# Editing an antibody Fv against ribosomal protein uL29

The target is large ribosomal subunit protein uL29 from Mycoplasmatota.

Target sequence: MVFKDLKTKSVEELQKLVNDLKAELLTLRFKNRTGQLDQSHKINAVKKDIARALTALVQLKGDK

Starting binder, numbered sequentially along each of VH and VL: VH: QVELVQSGAEVKKPGESLKISCKGSGYSFADSFVGWVRQAPGKGLEWMGIIDPAESLTRYSPSFQGQVTISADKSISTAYLQWSSLKASDTAMYYCATTLRGSIALGYWGQGTLVTVSS VL: DIALTQPASVSGSPGQSITISCTGTSSDLEKSNSISWYQQHPGKAPKLMIYDVSKRPSGVSNRFSGSKSGNTASLTISGLQAEDEADYYCSSTGSDGSTGVFGGGTKLTVL

Every structure and outcome here is a computed prediction, not a laboratory measurement.

## 1. VH Arg59Trp

VH Arg59, in CDR-H2, hydrogen-bonds to the backbone of target Ala23 and rests against target Leu26. What does tryptophan here do to binding?

Result: It impairs predicted binding, and the starting design remains the parent sequence. The variant cannot be placed reliably, but a rigid ring plausibly fails to reproduce arginine's long reach to the backbone.

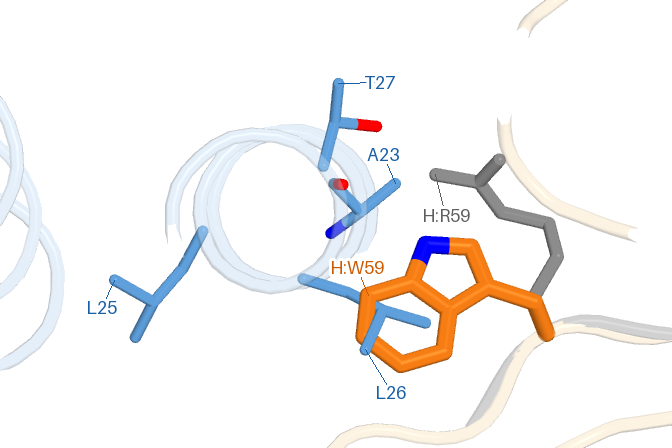
VH Arg59Trp is overlaid on the parent's pose near target Ala23, Leu26 and Thr27, with the old side chain gray, the new one orange and the target blue. Each close-up shows one of several predicted models, with close polar atoms joined by dashes; a bond that most other predictions lack is treated as absent in the text.

## 2. VH Asp31Asn, VH Ser32Arg and VL Ser34Asp

In CDR-H1, Asp31 makes a backbone hydrogen bond with target Arg33, which VH Ser32 grazes. VL Ser34 has no lasting contact. Would this variant bind better or worse than the parent sequence?

Result: Worse, by prediction, with no dependable pose. The new arginine may repel target Arg33, though the three edits cannot be separated.

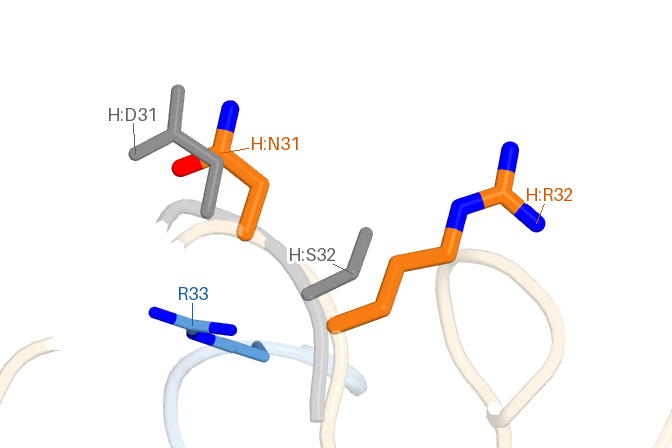
VH Asp31Asn and Ser32Arg are shown beside target Arg33.

## 3. VH Phe33Met

VH Phe33, in CDR-H1, lies against target Leu26, Arg29, Phe30 and Arg33. Should we prioritize methionine here?

Result: No; predicted binding falls, and the pose becomes uncertain. A flexible chain probably covers this helical surface less well than a flat ring.

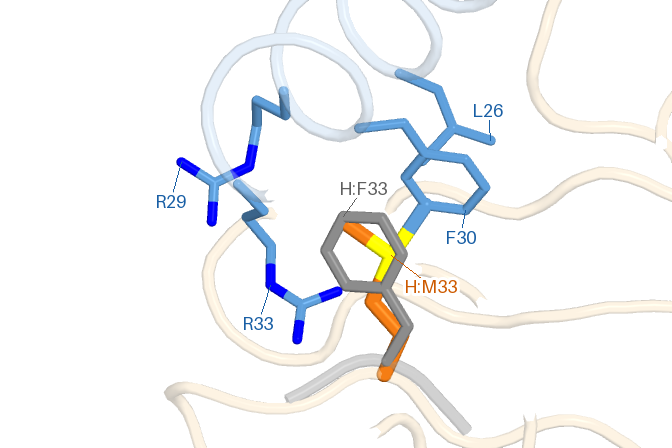
VH Phe33Met is shown among target Leu26, Arg29, Phe30 and Arg33.

## 4. VH Ala54Glu

VH Ala54, in CDR-H2, only brushes target Arg29. What does glutamate do?

Result: It leaves predicted binding about unchanged and is not kept. It forms a salt bridge with target Arg29, perhaps adding little because VH Asp52 already pairs with that charge.

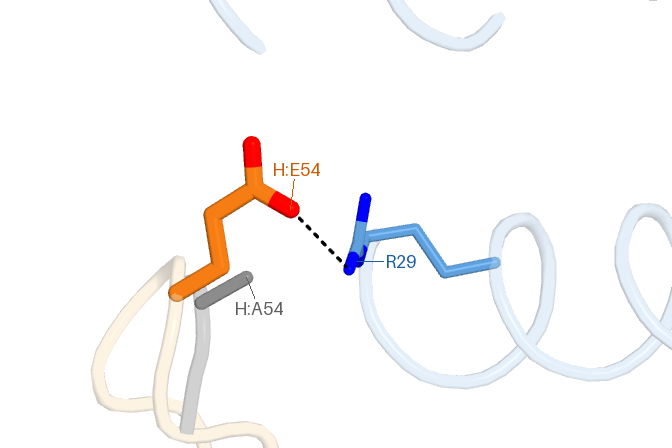
VH Ala54Glu is shown beside target Arg29.

## 5. VH Glu55Asp, Gly102Tyr and Ile104Val

VH Glu55 leans on target Arg29 and forms a salt bridge with target Lys47. In CDR-H3, Gly102 skims target Arg33 and Thr34, and VH Ile104 meets target Phe30. Would the variant bind better or worse?

Result: It is predicted to bind worse. No reliable pose emerges, so contacts cannot show which edit is responsible.

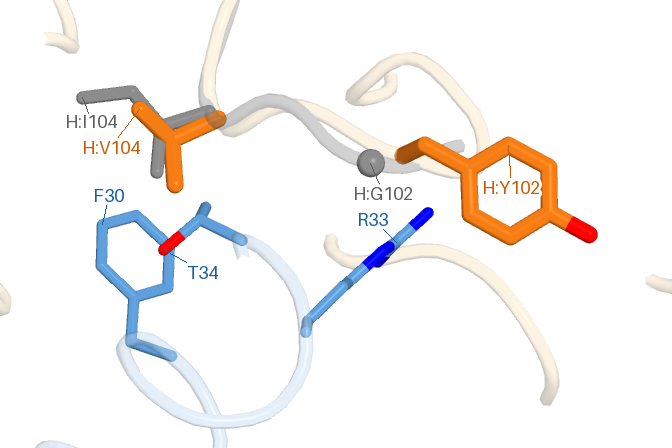
VH Ile104Val and Gly102Tyr are shown with target Phe30, Arg33 and Thr34.

## 6. VH Ile104Pro

VH Ile104 sits against target Phe30. Should we prioritize proline here?

Result: Yes; predicted binding rises greatly, and this becomes the parent sequence. Proline contacts target Phe30 and Thr34, and VH Gly102 gains a backbone-to-backbone hydrogen bond with target Arg33, although VH Phe33 loses target Leu26. Replacing the branched side chain may let CDR-H3 settle closer to the helix.

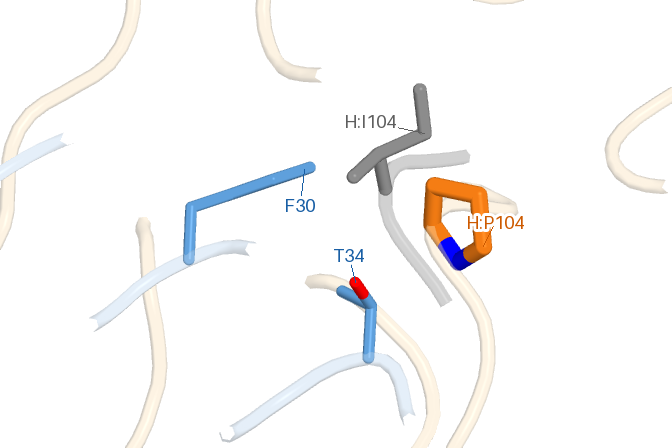
VH Ile104Pro is shown with target Phe30 and Thr34.

## 7. VH Thr99Val, Ser103Gln and Pro104Ala

VH Thr99 grazes target Phe30, VH Ser103 grazes target Arg33 and Thr34, and VH Pro104 rests on target Phe30 and Thr34. What do these CDR-H3 edits do?

Result: They enhance predicted binding, and all are carried forward. VH Val99 packs against target Phe30, while VH Ala104 keeps only target Thr34, which VH Gln103 brushes. VL Asp96 gains a backbone hydrogen bond with target Thr27. Nonpolar valine plausibly suits the aromatic ring, but no edit can be credited alone.

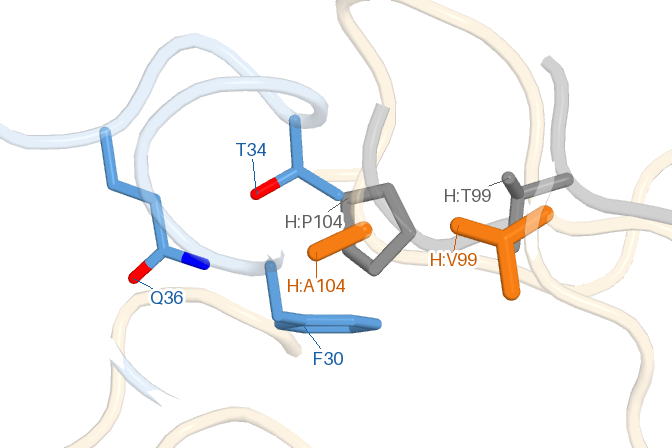
VH Pro104Ala and Thr99Val are shown with target Phe30, Thr34 and Gln36.

## 8. VH Glu55Asp

VH Glu55, in CDR-H2, lies along target Arg29 and pairs with target Lys47. Would the aspartate variant bind better or worse?

Result: Worse than the parent sequence, as modelled. Aspartate pairs with target Arg29 instead of Lys47. New contacts elsewhere, including a salt bridge from VH Asp52 to target Arg33, do not compensate. The charge is unchanged, so glutamate's extra reach probably matters.

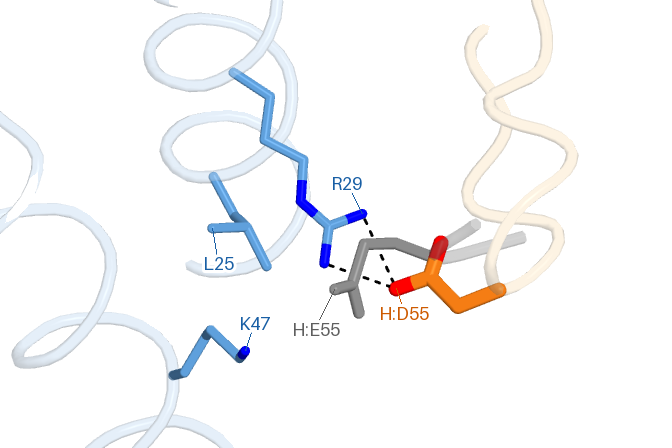
VH Glu55Asp is shown with target Leu25, Arg29 and Lys47.

## 9. VH Thr58Tyr, VH Arg101Gln and VL Gly97Trp

VH Thr58 skims target Leu26, VH Arg101 sits near the like charge of target Arg33, and VL Gly97 brushes target Phe30 and Gln36. Should we prioritize this combination?

Result: No; predicted binding falls. Tyrosine still only skims, glutamine packs against target Arg33, and tryptophan covers target Phe30, Lys31 and Gln36. VL Asp96 loses its bond to target Thr27, suggesting that a shift in CDR-L3 may outweigh the added packing.

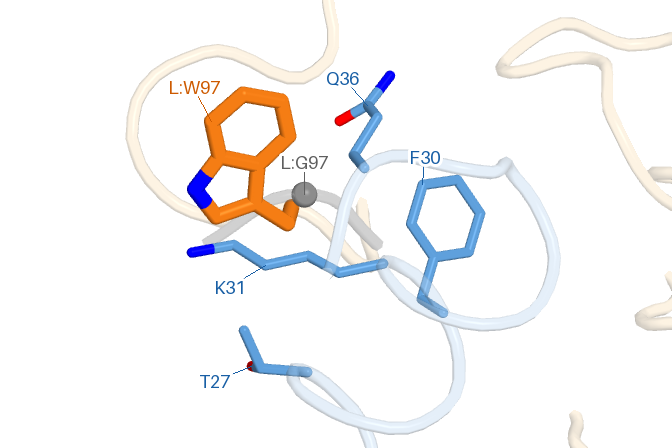
VL Gly97Trp is shown with target Thr27, Phe30, Lys31 and Gln36.

## 10. VH Asp31Asn

VH Asp31 now meets target Arg33 through packing, a salt bridge and a backbone hydrogen bond. What does neutral asparagine do?

Result: It leaves predicted binding about the same, and the parent sequence stands. Only the backbone bond survives, so the salt bridge seems dispensable.

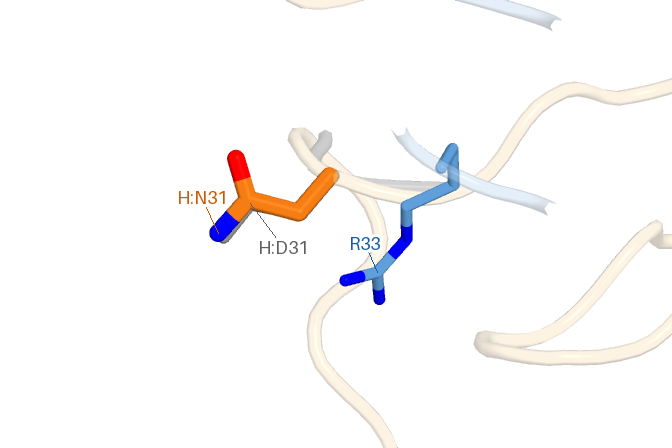
VH Asp31Asn is shown beside target Arg33.

## 11. VH Leu57Phe, VH Gly102Gln and VL Ser98Leu

VH Leu57 contacts target Lys22, Leu25 and Leu26, VH Gly102 bonds to the backbone of target Arg33, and VL Ser98 touches target Phe30. Would this variant bind better or worse?

Result: Far worse, by prediction. Those contacts persist and VL Leu98 adds target Leu26, but VH Glu55 loses target Lys47 and VL Asp96 loses target Thr27. The combined bulk may displace these polar partners.

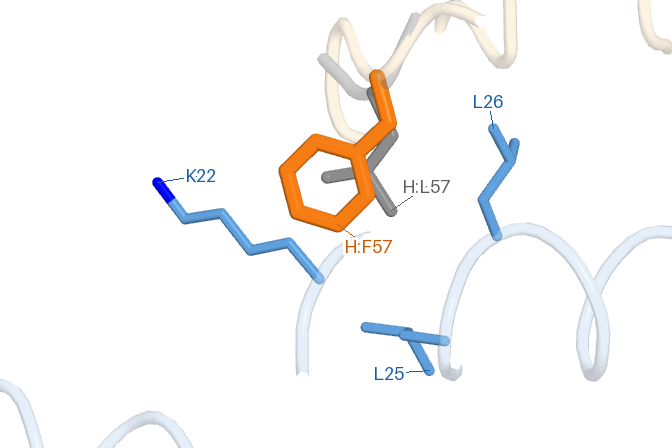
VH Leu57Phe is shown with target Lys22, Leu25 and Leu26.

## 12. VH Glu55Asp, VH Gln103Ser and VL Thr93Leu

VH Glu55 spans target Arg29 and Lys47, VH Gln103 grazes target Thr34, and VL Thr93 makes no consistent contact. Should we prioritize these edits?

Result: No; predicted binding falls sharply. Aspartate again trades target Lys47 for a bridge to Arg29, while serine makes only glancing contact. VL Leu93 and VH Ala104 gain target Phe30, the latter giving up target Thr34, and VL Ser98 bonds to target Thr27. The shorter acid likely contributes, but costs less alone, so the other edits probably add to the drop.

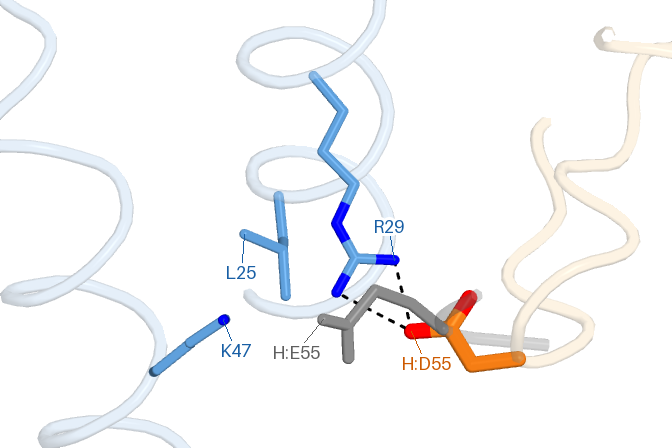
VH Glu55Asp is shown near target Leu25, Arg29 and Lys47.

## 13. VH Glu55Val, VL Gly97Val and VL Ser98Tyr

VH Glu55 pairs with target Lys47, VL Gly97 skims target Phe30 and Gln36, and VL Ser98 rests on that same phenylalanine. What do these edits do?

Result: They severely impair predicted binding. VH Val55 contacts target Arg29 but cannot form a salt bridge, VL Val97 only grazes target Phe30, and VL Tyr98 finds no stable partner. Hydrogen bonds from VH Arg59 to target Ala23 and Thr27 disappear, as does that of VL Asp96. Together, these polar losses probably explain the fall.

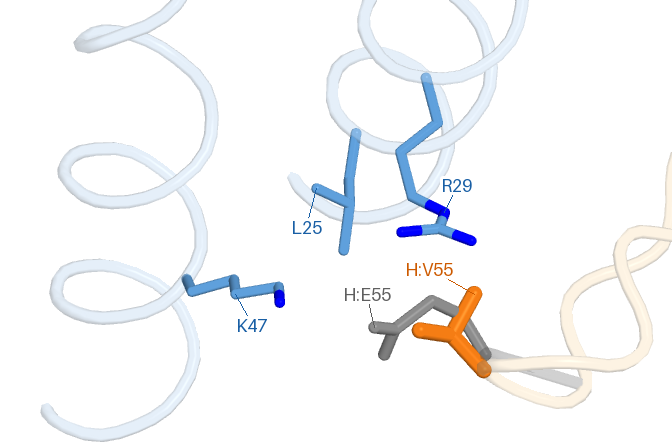
VH Glu55Val is shown with target Leu25, Arg29 and Lys47.

## 14. VL Ser98Val

VL Ser98, in CDR-L3, lies against target Phe30. Would the valine variant bind better or worse?

Result: It is predicted to bind better and becomes the parent sequence. Valine reaches target Leu26, Thr27 and Phe30. A compact nonpolar group likely suits this largely hydrophobic patch. VL Asp96 loses its bond to target Thr27 here too, so that loss alone is unlikely to explain the earlier declines.

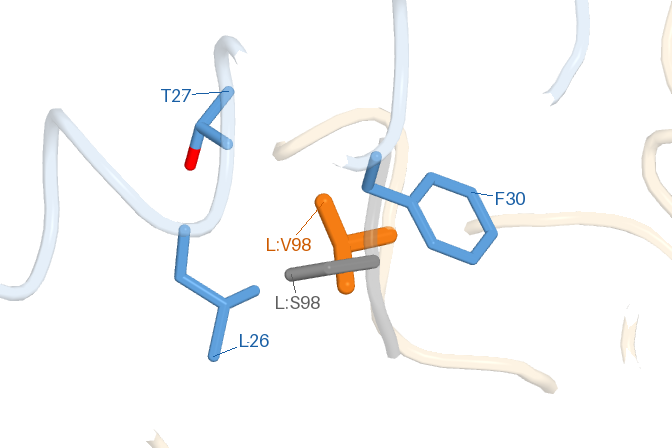
VL Ser98Val is shown with target Leu26, Thr27 and Phe30.

## 15. VH Arg59Asn

VH Arg59 now hydrogen-bonds to target Thr27 and the Ala23 backbone while lying on target Leu26. Should we prioritize asparagine?

Result: No; predicted binding falls. Asparagine keeps target Leu26 but neither hydrogen bond, and VH Glu55 loses its packing against target Leu25. Although polar, asparagine is probably too short to stand in for arginine.

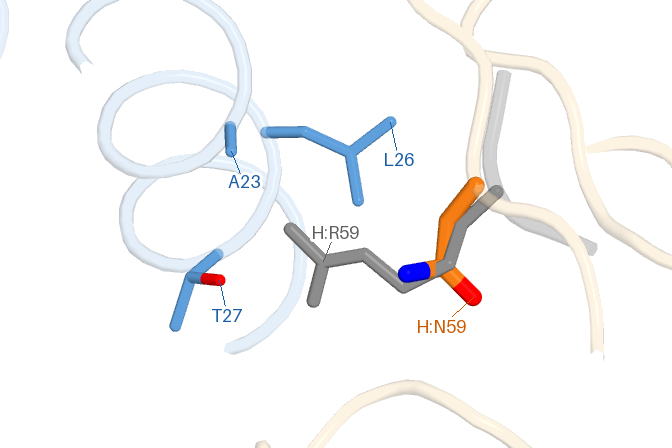
VH Arg59Asn is shown with target Ala23, Leu26 and Thr27.

## 16. VL Gly100Ile

VL Gly100, in CDR-L3, has no persistent contact with the target. What does isoleucine do?

Result: It leaves predicted binding about unchanged and is not kept. Isoleucine also makes no lasting contact. VH Ser32 and Gln103 gain hydrogen bonds to target Arg33 and Thr34 respectively, and VH Ala104 meets target Phe30, while VH Asp31 loses its packing and salt bridge with target Arg33. These shifts may cancel out.

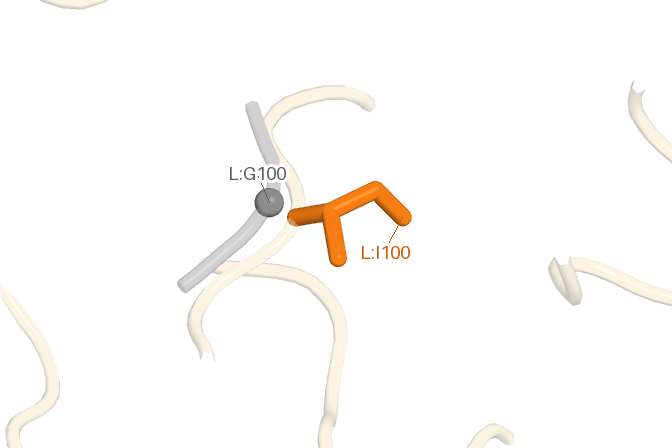
VL Gly100Ile is shown with no target residue near enough to draw.

## What the target wants from a binder

The best design is variant 14, with far better predicted binding than the start. It carries VH Thr99Val, Ser103Gln and Ile104Ala, plus VL Ser98Val.

Final sequence: VH: QVELVQSGAEVKKPGESLKISCKGSGYSFADSFVGWVRQAPGKGLEWMGIIDPAESLTRYSPSFQGQVTISADKSISTAYLQWSSLKASDTAMYYCATVLRGQAALGYWGQGTLVTVSS VL: DIALTQPASVSGSPGQSITISCTGTSSDLEKSNSISWYQQHPGKAPKLMIYDVSKRPSGVSNRFSGSKSGNTASLTISGLQAEDEADYYCSSTGSDGVTGVFGGGTKLTVL

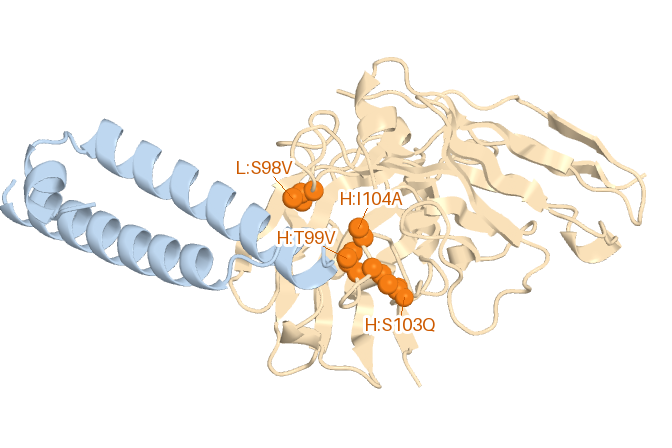
The final complex shows the target in pale blue and the binder in pale orange, with side chains that differ from the start as orange spheres.

The predictions favor close nonpolar packing around target Leu26 and Phe30, with an aromatic ring at VH 33 and a compact valine at VL 98. VH Ile50, Leu57 and Val99 complete that surface, though none is tested alone. In CDR-H3, the favored designs put proline or alanine at VH 104 against target Thr34, with the VH Gly102 backbone bonded to target Arg33.

Around this patch, the predictions favor long charged side chains: glutamate at VH 55 to reach target Lys47, and arginine at VH 59 to reach target Ala23 and Thr27. Negative charge at VH 31 or 54 appears to matter little. They disfavor shortening VH Glu55, replacing VH Arg59 with tryptophan or asparagine, and removing the VH Phe33 ring. The combinations that bring in bulky aromatic residues also fare worse, even when they add contacts.